The target is a protein-tyrosine phosphatase from Eubacteriaceae.

Target sequence: MEKKKIIFVCTGNTCRSPMAAAILKNLLNNSEYREQIEVASAGLVVFGRQSATPQAMQAMREMDLDISDHVSTQLTKKMIQEADLILTMTQGHKQQVLTLEPKAEGKIYSLLEFSLEEQSEKIFDISDPFGASIEVYKKTAQQIKTAIESAFPKIIKKFFG

Starting minibinder sequence: NRKFENLLQGLIGQARDAKEERIPDKKIRAVVRMMAIMYSKDLGLSKRDAEEIVRRVKKELGL

Folding the sequences together gives this model.
Amino acid sequence: MEKKKIIFVCTGNTCRSPMAAAILKNLLNNSEYREQIEVASAGLVVFGRQSATPQAMQAMREMDLDISDHVSTQLTKKMIQEADLILTMTQGHKQQVLTLEPKAEGKIYSLLEFSLEEQSEKIFDISDPFGASIEVYKKTAQQIKTAIESAFPKIIKKFFG
Amino acid sequence: NRKFENLLQGLIGQARDAKEERIPDKKIRAVVRMMAIMYSKDLGLSKRDAEEIVRRVKKELGL
């Protein structure tokens, strides 16, 4: 059975999306779905092979997660086509991905959009901590963690329902 | 402006790392410009601020 593929997307793939990928991988590793779901992250605009920012690495270490091996990856049309679920950090990111590959409609959501209760009418973006203090990174990491914990049962239902 | 300086230093750091990893200067310049524009919008900085950030990153790294 082929693994289901989830890709987290942010601007540079050095802050938000590597943190999101690590958090979800950790939940999966502690679940019965570990071998059924593959998690990656990518950026809309990437220099090349760069590590996560020091602040992102520190925020993850405070959650007992290690992203020191992360290497930034440019989101490609092929990656969009191969993904089963695309989770972006903002609505703006979602729209940029749809510009690259309109056929992604139906499998792309912002993280907060996907994680909210059906009754929610407001969709908020996960703020970009880039260039900010470690305290902002920690707050962002907690926001991502909370959203992913809410999204996890929805991901399982969507894939294996 | 703290937002301006934080963005500037973050981009300098990432661009410097890219140079050390032998990414071509042409690509570094293009990515710096795109990131400066995108991040400046998110932070409420002006287009003038974004252009100044690009100039400073290029000057700092000889781009």

All structures and outcomes here are computed predictions, and no binding has been measured.

## Step 1

Problem: How do p.Leu7Thr, p.Ala15Pro and p.Glu21Ile, all in the binder's first helix, affect the starting design?

Solution: Predicted affinity is lower, and the starting design remains the running best. Originally, Leu7 rests on target Phe130 and Ala15 on target Phe47, while Glu21 only grazes target Arg49 and Gln50. The variant cannot be placed reliably. Proline may disrupt the helix, but the three effects cannot be separated.

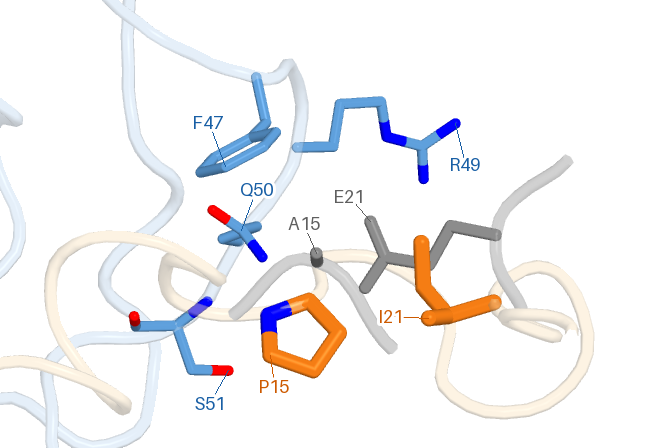
The mutations p.Ala15Pro and p.Glu21Ile overlaid on the earlier pose, with old side chains gray, new ones orange, and target Phe47, Arg49 and Gln50 blue. In every panel, a dashed line is a polar contact in that particular model; some don't hold up in repeat predictions, and the text doesn't count them.

## Step 2

Problem: What does p.Met35Gln do in the binder's second helix?

Solution: It is predicted to boost binding greatly and is carried forward. Met35 lies against target Val45 and Phe47. Gln35 packs against target Thr11 and Val45 and hydrogen-bonds to the Val45 backbone. Its amide probably satisfies a polar group that methionine can only cover.

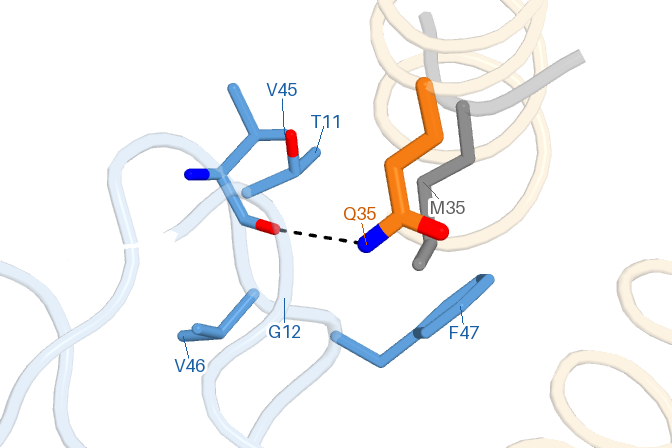
The mutation p.Met35Gln beside target Thr11, Val45 and Phe47.

## Step 3

Problem: What happens when p.Asn6Ser, in the first helix, accompanies p.Gln35Met?

Solution: The variant is far inferior by the score and is dropped. In the running best, Asn6 touches target Gly131 and Ala132, and Gln35 bonds to the backbone of target Val45. No dependable pose emerges after the change. Undoing step 2 likely explains much of the loss, though Ser6 may contribute.

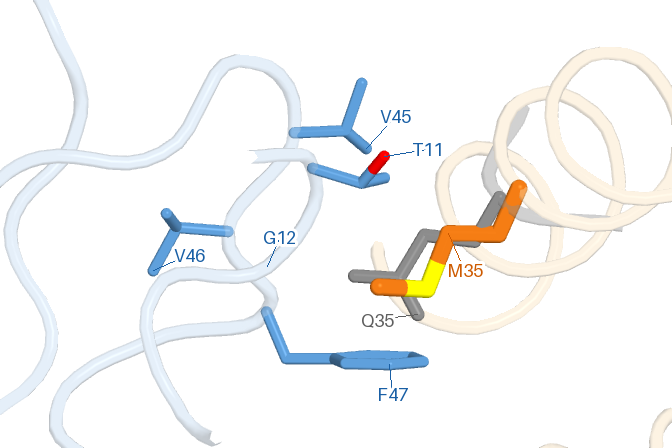
The mutation p.Gln35Met near target Thr11, Val45 and Phe47.

## Step 4

Problem: How does the binder fare with p.Gln14Ser in the first helix and p.Tyr39His in the second?

Solution: It is expected to be a much stronger binder, and both mutations enter the running best. Ser14 gives up glutamine's hydrogen bond to target Thr14 and contact with Phe130, but still touches target Phe47 and bonds to Gln50 through a backbone group. His39 retains tyrosine's packing on target Thr11 and Phe130, and now hydrogen-bonds to target Asp128 where tyrosine only leaned on it. Binder Leu43 also reaches Asp128. Giving that carboxylate a partner plausibly helps, although neither mutation is tested alone.

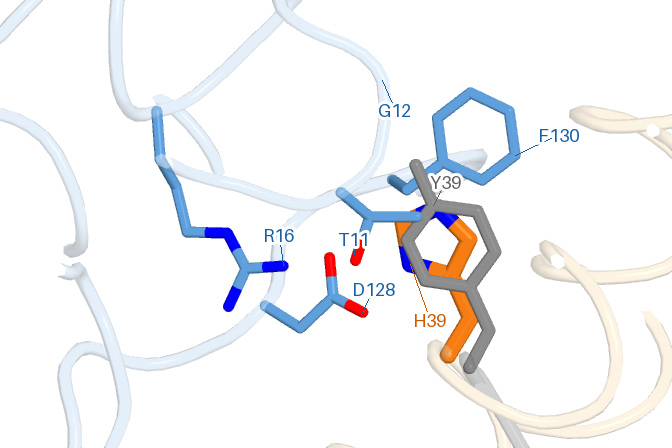
The mutation p.Tyr39His among target Thr11, Asp128 and Phe130.

## Step 5

Problem: What is the effect of p.Val31Trp in the second helix?

Solution: It is predicted to destabilize the complex severely and is discarded. Val31 nestles against target Val45, Val46 and Phe47, whereas Trp31 yields no trustworthy pose. The indole ring is probably too large for this spot.

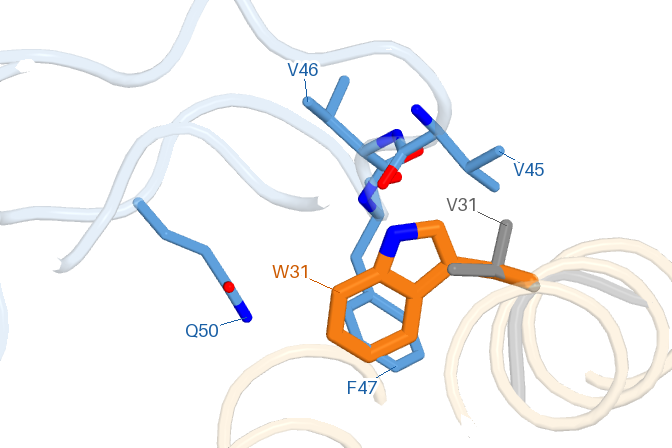
The mutation p.Val31Trp overlaid on the earlier pose, beside target Val45, Val46 and Phe47.

## Step 6

Problem: How does p.His39Arg compare with the running best?

Solution: Predicted affinity is about the same, so His39 stays. Arg39 still packs on target Thr11 and Phe130 and turns the hydrogen bond with Asp128 into a salt bridge. However, it brings positive charge near target Arg16. Binder Asp42 loses its salt bridge to Arg16, along with its unfavorable closeness to Asp128, and binder Leu43 leaves Asp128. Gains and losses appear to cancel.

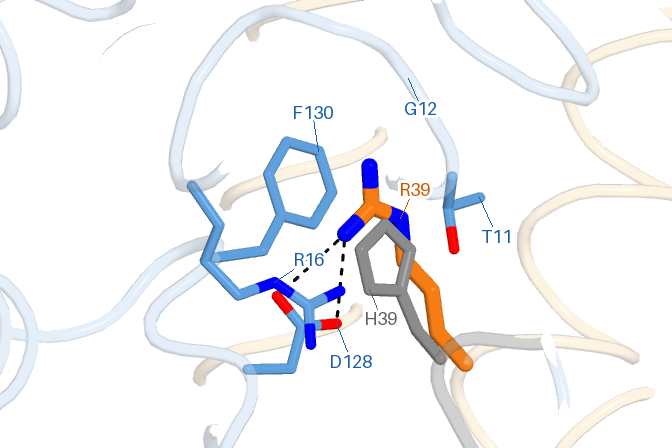
The mutation p.His39Arg near target Arg16, Asp128 and Phe130.

## Step 7

Problem: What follows from p.Gln35Leu?

Solution: This mutation is predicted to diminish binding sharply, and Gln35 is retained. Leu35 touches target Val45 and Phe47, as glutamine does in the running best, but lacks the Thr11 contact and the bond to the Val45 backbone. Binder Leu43 also loses target Asp128. Since methionine and leucine both fall short, the polar amide seems to be what matters.

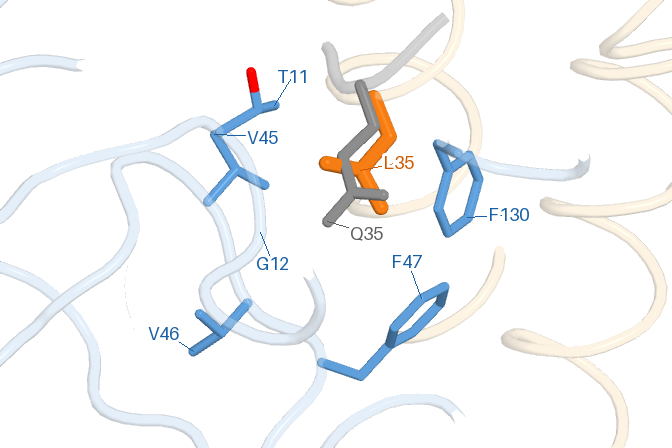
The mutation p.Gln35Leu beside target Thr11, Val45 and Phe47.

## Step 8

Problem: What do p.Ala18Ser in the first helix and p.Ile28Leu in the second do together?

Solution: The pair is inferior by the score and is set aside. Both positions stay against target Phe47, binder Leu11 joins them, and Ser18 adds a hydrogen bond to target Gln50. Binder Lys27 loses its bond to the Phe47 backbone. Leucine's different branching might fit the ring less well, but the contacts offer no clear explanation.

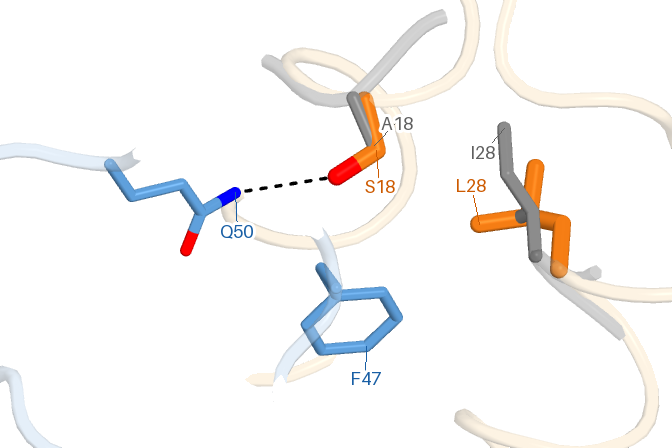
The mutations p.Ala18Ser and p.Ile28Leu with target Phe47 and Gln50.

## Step 9

Problem: How does the binder respond to p.Ala18Gly?

Solution: Predicted affinity is far lower, so Ala18 stays. Its methyl group presses on target Phe47, and with glycine the binder's placement becomes uncertain. Glycine removes that group and favors helices less, either of which could explain the loss.

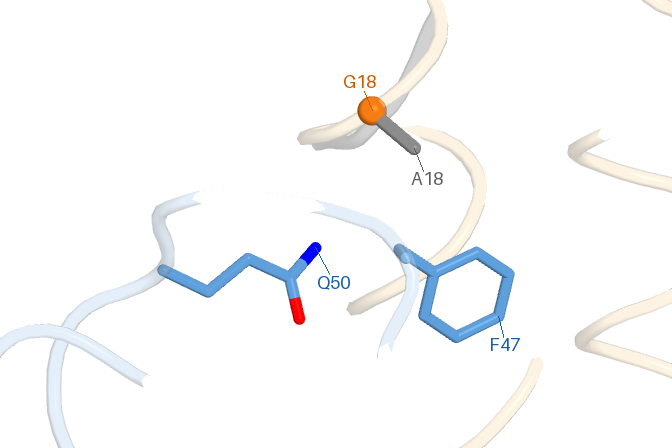
The mutation p.Ala18Gly overlaid on the earlier pose, near target Phe47 and Gln50.

## Step 10

Problem: What results from p.Ala15Val and p.Ala18Ser in the first helix, plus p.Leu43Ile in the second?

Solution: The variant is comparable by the score and is not adopted. Val15 and Ser18 maintain the alanines' contacts with target Phe47, Ser18 again bonds to target Gln50, and Ile43 touches target Asp128 as leucine does. Modest substitutions seem tolerated here, which casts some suspicion on Leu28 in step 8.

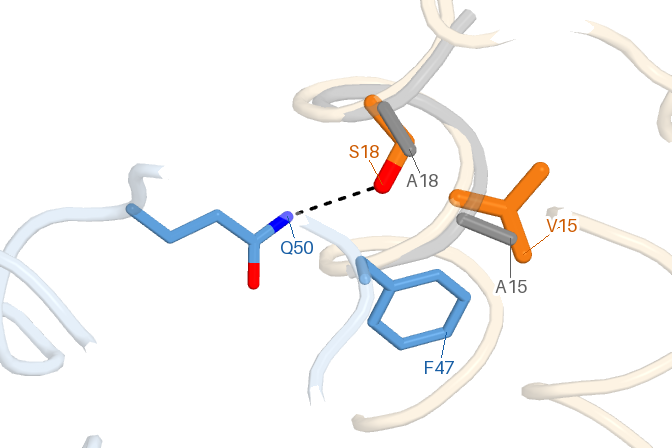
The mutations p.Ala18Ser and p.Ala15Val beside target Phe47 and Gln50.

## Step 11

Problem: What does p.Val32Asn do in the second helix?

Solution: The result is expected to be a far weaker binder, and Val32 is kept. Valine sits against target Phe47, while the asparagine variant finds no convincing pose. Unlike Gln35, this amide may be buried without a hydrogen-bonding partner.

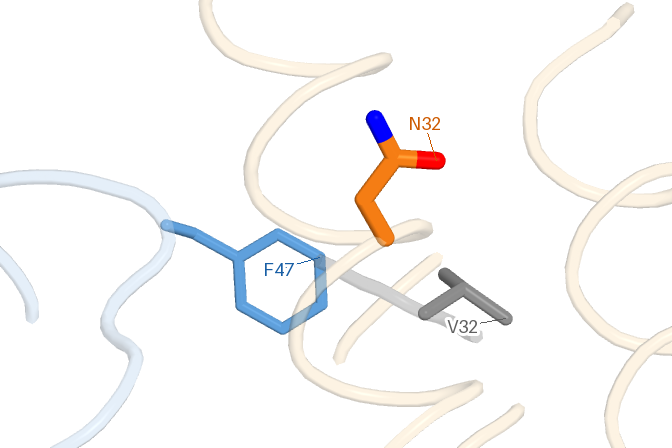
The mutation p.Val32Asn overlaid on the earlier pose, next to target Phe47.

## Step 12

Problem: What is the combined effect of p.Ser14Gln, p.Ile23Thr in the connecting loop, and p.Met34Leu in the second helix?

Solution: Predicted binding is essentially unchanged, and the running best stands. Binder Gln14 recovers its hydrogen bond to target Thr14 and its contact with Phe130. Thr23, like isoleucine, merely brushes target Phe47, and Leu34 takes over methionine's packing on target Val45. Binder Lys27 loses its bond to the Phe47 backbone. That glutamine can return at no net cost hints that His39 drives the gain in step 4, though the accompanying mutations leave this uncertain.

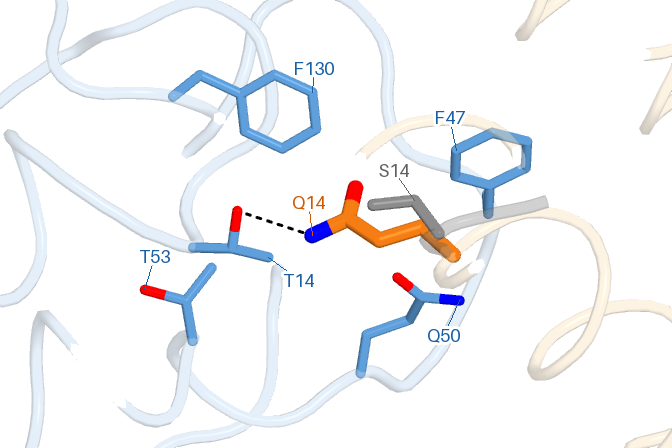
The mutation p.Ser14Gln among target Thr14, Phe47, Gln50 and Phe130.

## Step 13

Problem: How do p.Leu7Met in the first helix and p.Met34Phe and p.Asp42Glu in the second affect the binder?

Solution: Predicted affinity holds roughly level, and none is carried forward. Met7 has much less contact with target Phe130 than leucine does, while Phe34 reaches target Leu44 as well as Val45. Glu42 keeps aspartate's salt bridge to target Arg16 and adds a hydrogen bond to target His93, still lying near the like-charged Asp128. Binder Met38 loses target Leu44, and binder Leu43 loses Asp128. These changes may offset one another.

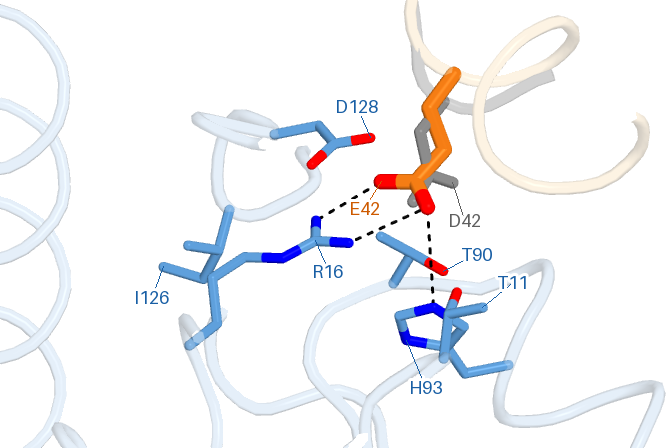
The mutation p.Asp42Glu near target Arg16, His93 and Asp128.

## Step 14

Problem: What happens with p.Ser14Asp and p.Ala18Tyr?

Solution: Together they are predicted to destabilize the complex greatly, and both are dropped. Ser14 and Ala18 lie against target Phe47, with Ser14 also bonded to target Gln50 through a backbone group. The variant has no reliable pose. Either a charge beside the ring or crowding by tyrosine could be responsible.

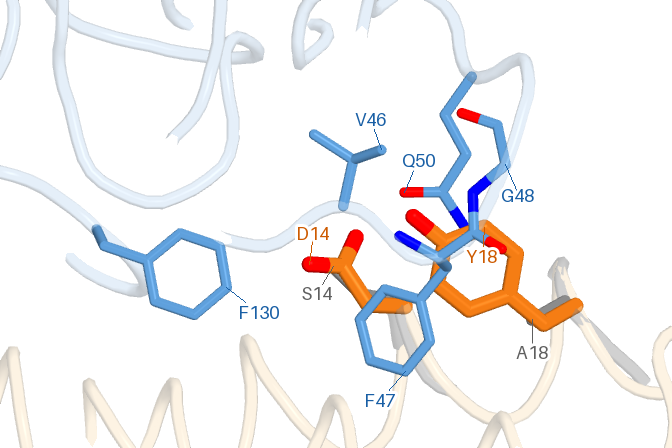
The mutations p.Ser14Asp and p.Ala18Tyr overlaid on the earlier pose, near target Phe47, Gln50 and Phe130.

## Step 15

Problem: How does p.Ala15Lys fare alongside the second-helix mutations p.Lys27Glu and p.Val31Gly?

Solution: The trio is far inferior by the score and is discarded. Beforehand, Ala15 touches target Phe47, Lys27 bonds to that residue's backbone, and Val31 covers target Val45, Val46 and Phe47. Afterward, the arrangement is uncertain. Lost valine packing and charge near the ring are plausible causes, but no single mutation can be blamed.

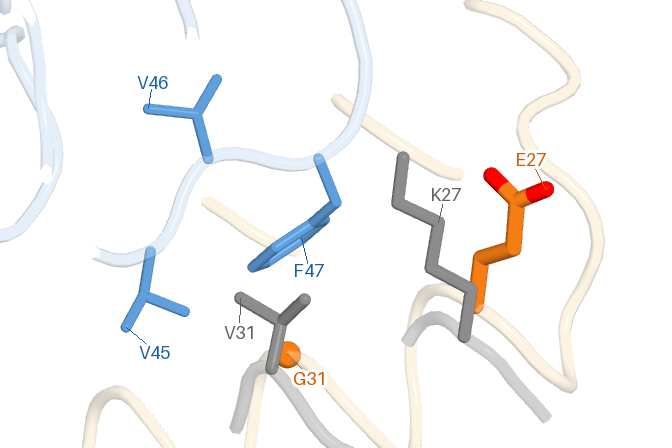
The mutations p.Val31Gly and p.Lys27Glu with target Val45, Val46 and Phe47.

## Step 16

Problem: What does p.Ala15Glu do on its own?

Solution: It is predicted to diminish binding, so Ala15 remains. Glu15 hardly reaches target Phe47, against which alanine packs, and binder Ser14 loses its backbone hydrogen bond with target Gln50. Given the tolerance for valine in step 10, this position appears to prefer small, nonpolar side chains.

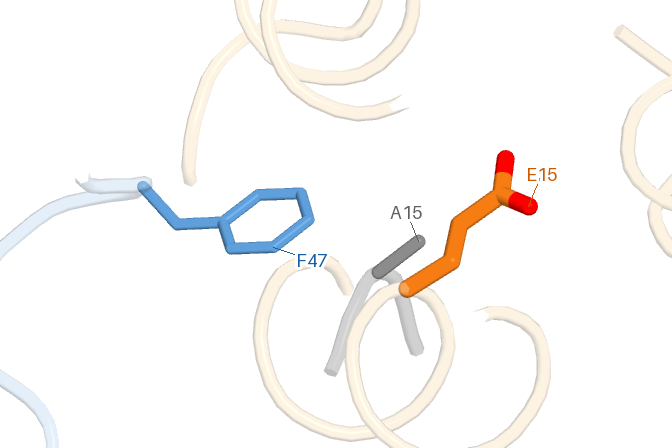
The mutation p.Ala15Glu beside target Phe47.

## Step 17

Problem: What comes of p.Leu11Glu in the first helix together with p.Met34Trp?

Solution: The variant is expected to be a much weaker binder and is not kept. Binder Glu11 still touches target Phe130 and Trp34 still touches target Val45, so the contacts alone do not explain the drop. Burying a carboxylate against an aromatic ring is a likely cost. Position 34 accommodates leucine and phenylalanine in other combinations, although tryptophan could be too large.

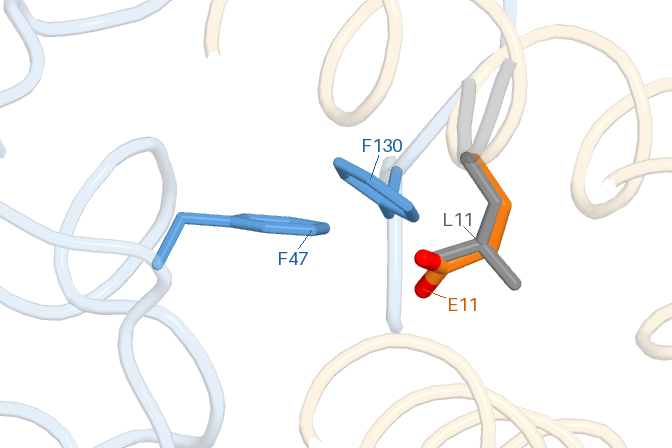
The mutation p.Leu11Glu near target Phe47 and Phe130.

## Step 18

Problem: How do the first-helix mutations p.Asp17Leu and p.Glu21Gln fare with p.Asp42Glu?

Solution: Predicted affinity is higher, and all three join the running best. Leu17 packs against target Gln50, which aspartate only skims. Gln21 hydrogen-bonds to the backbone of target Arg49, where glutamate has no lasting contact. Glu42 again adds a bond to target His93 while keeping the Arg16 salt bridge. Binder Lys27 loses its bond to target Phe47, and binder Leu43 its contact with target Asp128. The new contacts apparently outweigh these losses, but the credit cannot be divided.

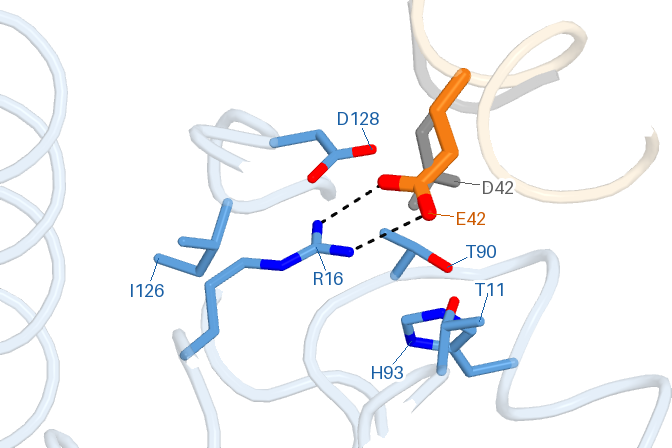
The mutation p.Asp42Glu with target Arg16, His93 and Asp128.

## What the predictions favor

The overall best design carries p.Gln14Ser, p.Asp17Leu, p.Glu21Gln, p.Met35Gln, p.Tyr39His and p.Asp42Glu. It is far superior to the start by the score, and its interface is modelled with confidence.

Final sequence: NRKFENLLQGLIGSARLAKEQRIPDKKIRAVVRMQAIMHSKELGLSKRDAEEIVRRVKKELGL

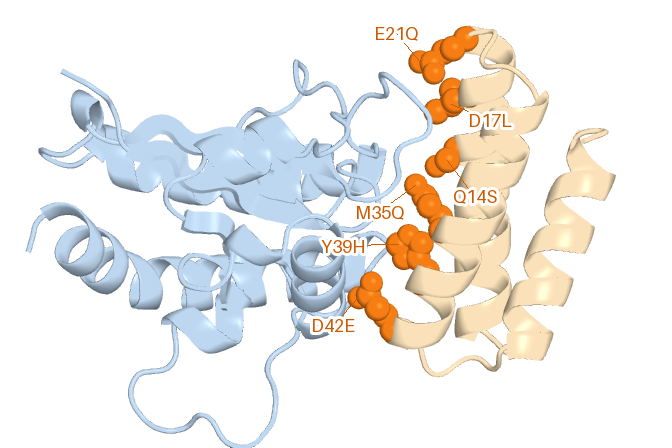
The whole final complex, with the target pale blue, the binder pale orange, and side chains that differ from the start shown as orange spheres.

The predictions favor a close, largely nonpolar enclosure for target Phe47, built from binder Ala15, Ala18, Ile28, Val31 and Val32. Positions 15 and 18 suit small side chains, with valine and serine, respectively, tolerated in combination. Binder Leu7 and Leu11 cover target Phe130, and a hydrophobic residue at binder position 34 covers target Val45.

Polar groups are favored where they find partners. The clearest case is binder Gln35, bonded to the backbone of target Val45. Binder position 39 suits a donor to target Asp128, either histidine or arginine, and position 42 suits an acid facing target Arg16, with glutamate also reaching His93. Binder Leu17 and Gln21 extend the interface to target Gln50 and Arg49, though their support comes only from a combined change.

The binder substitutions to avoid are methionine or leucine at 35, tryptophan at 31, asparagine at 32, glycine at 18 and glutamate at 15. With less certainty, the predictions also disfavor proline in the first helix and other new charges against the target's Phe47 and Phe130.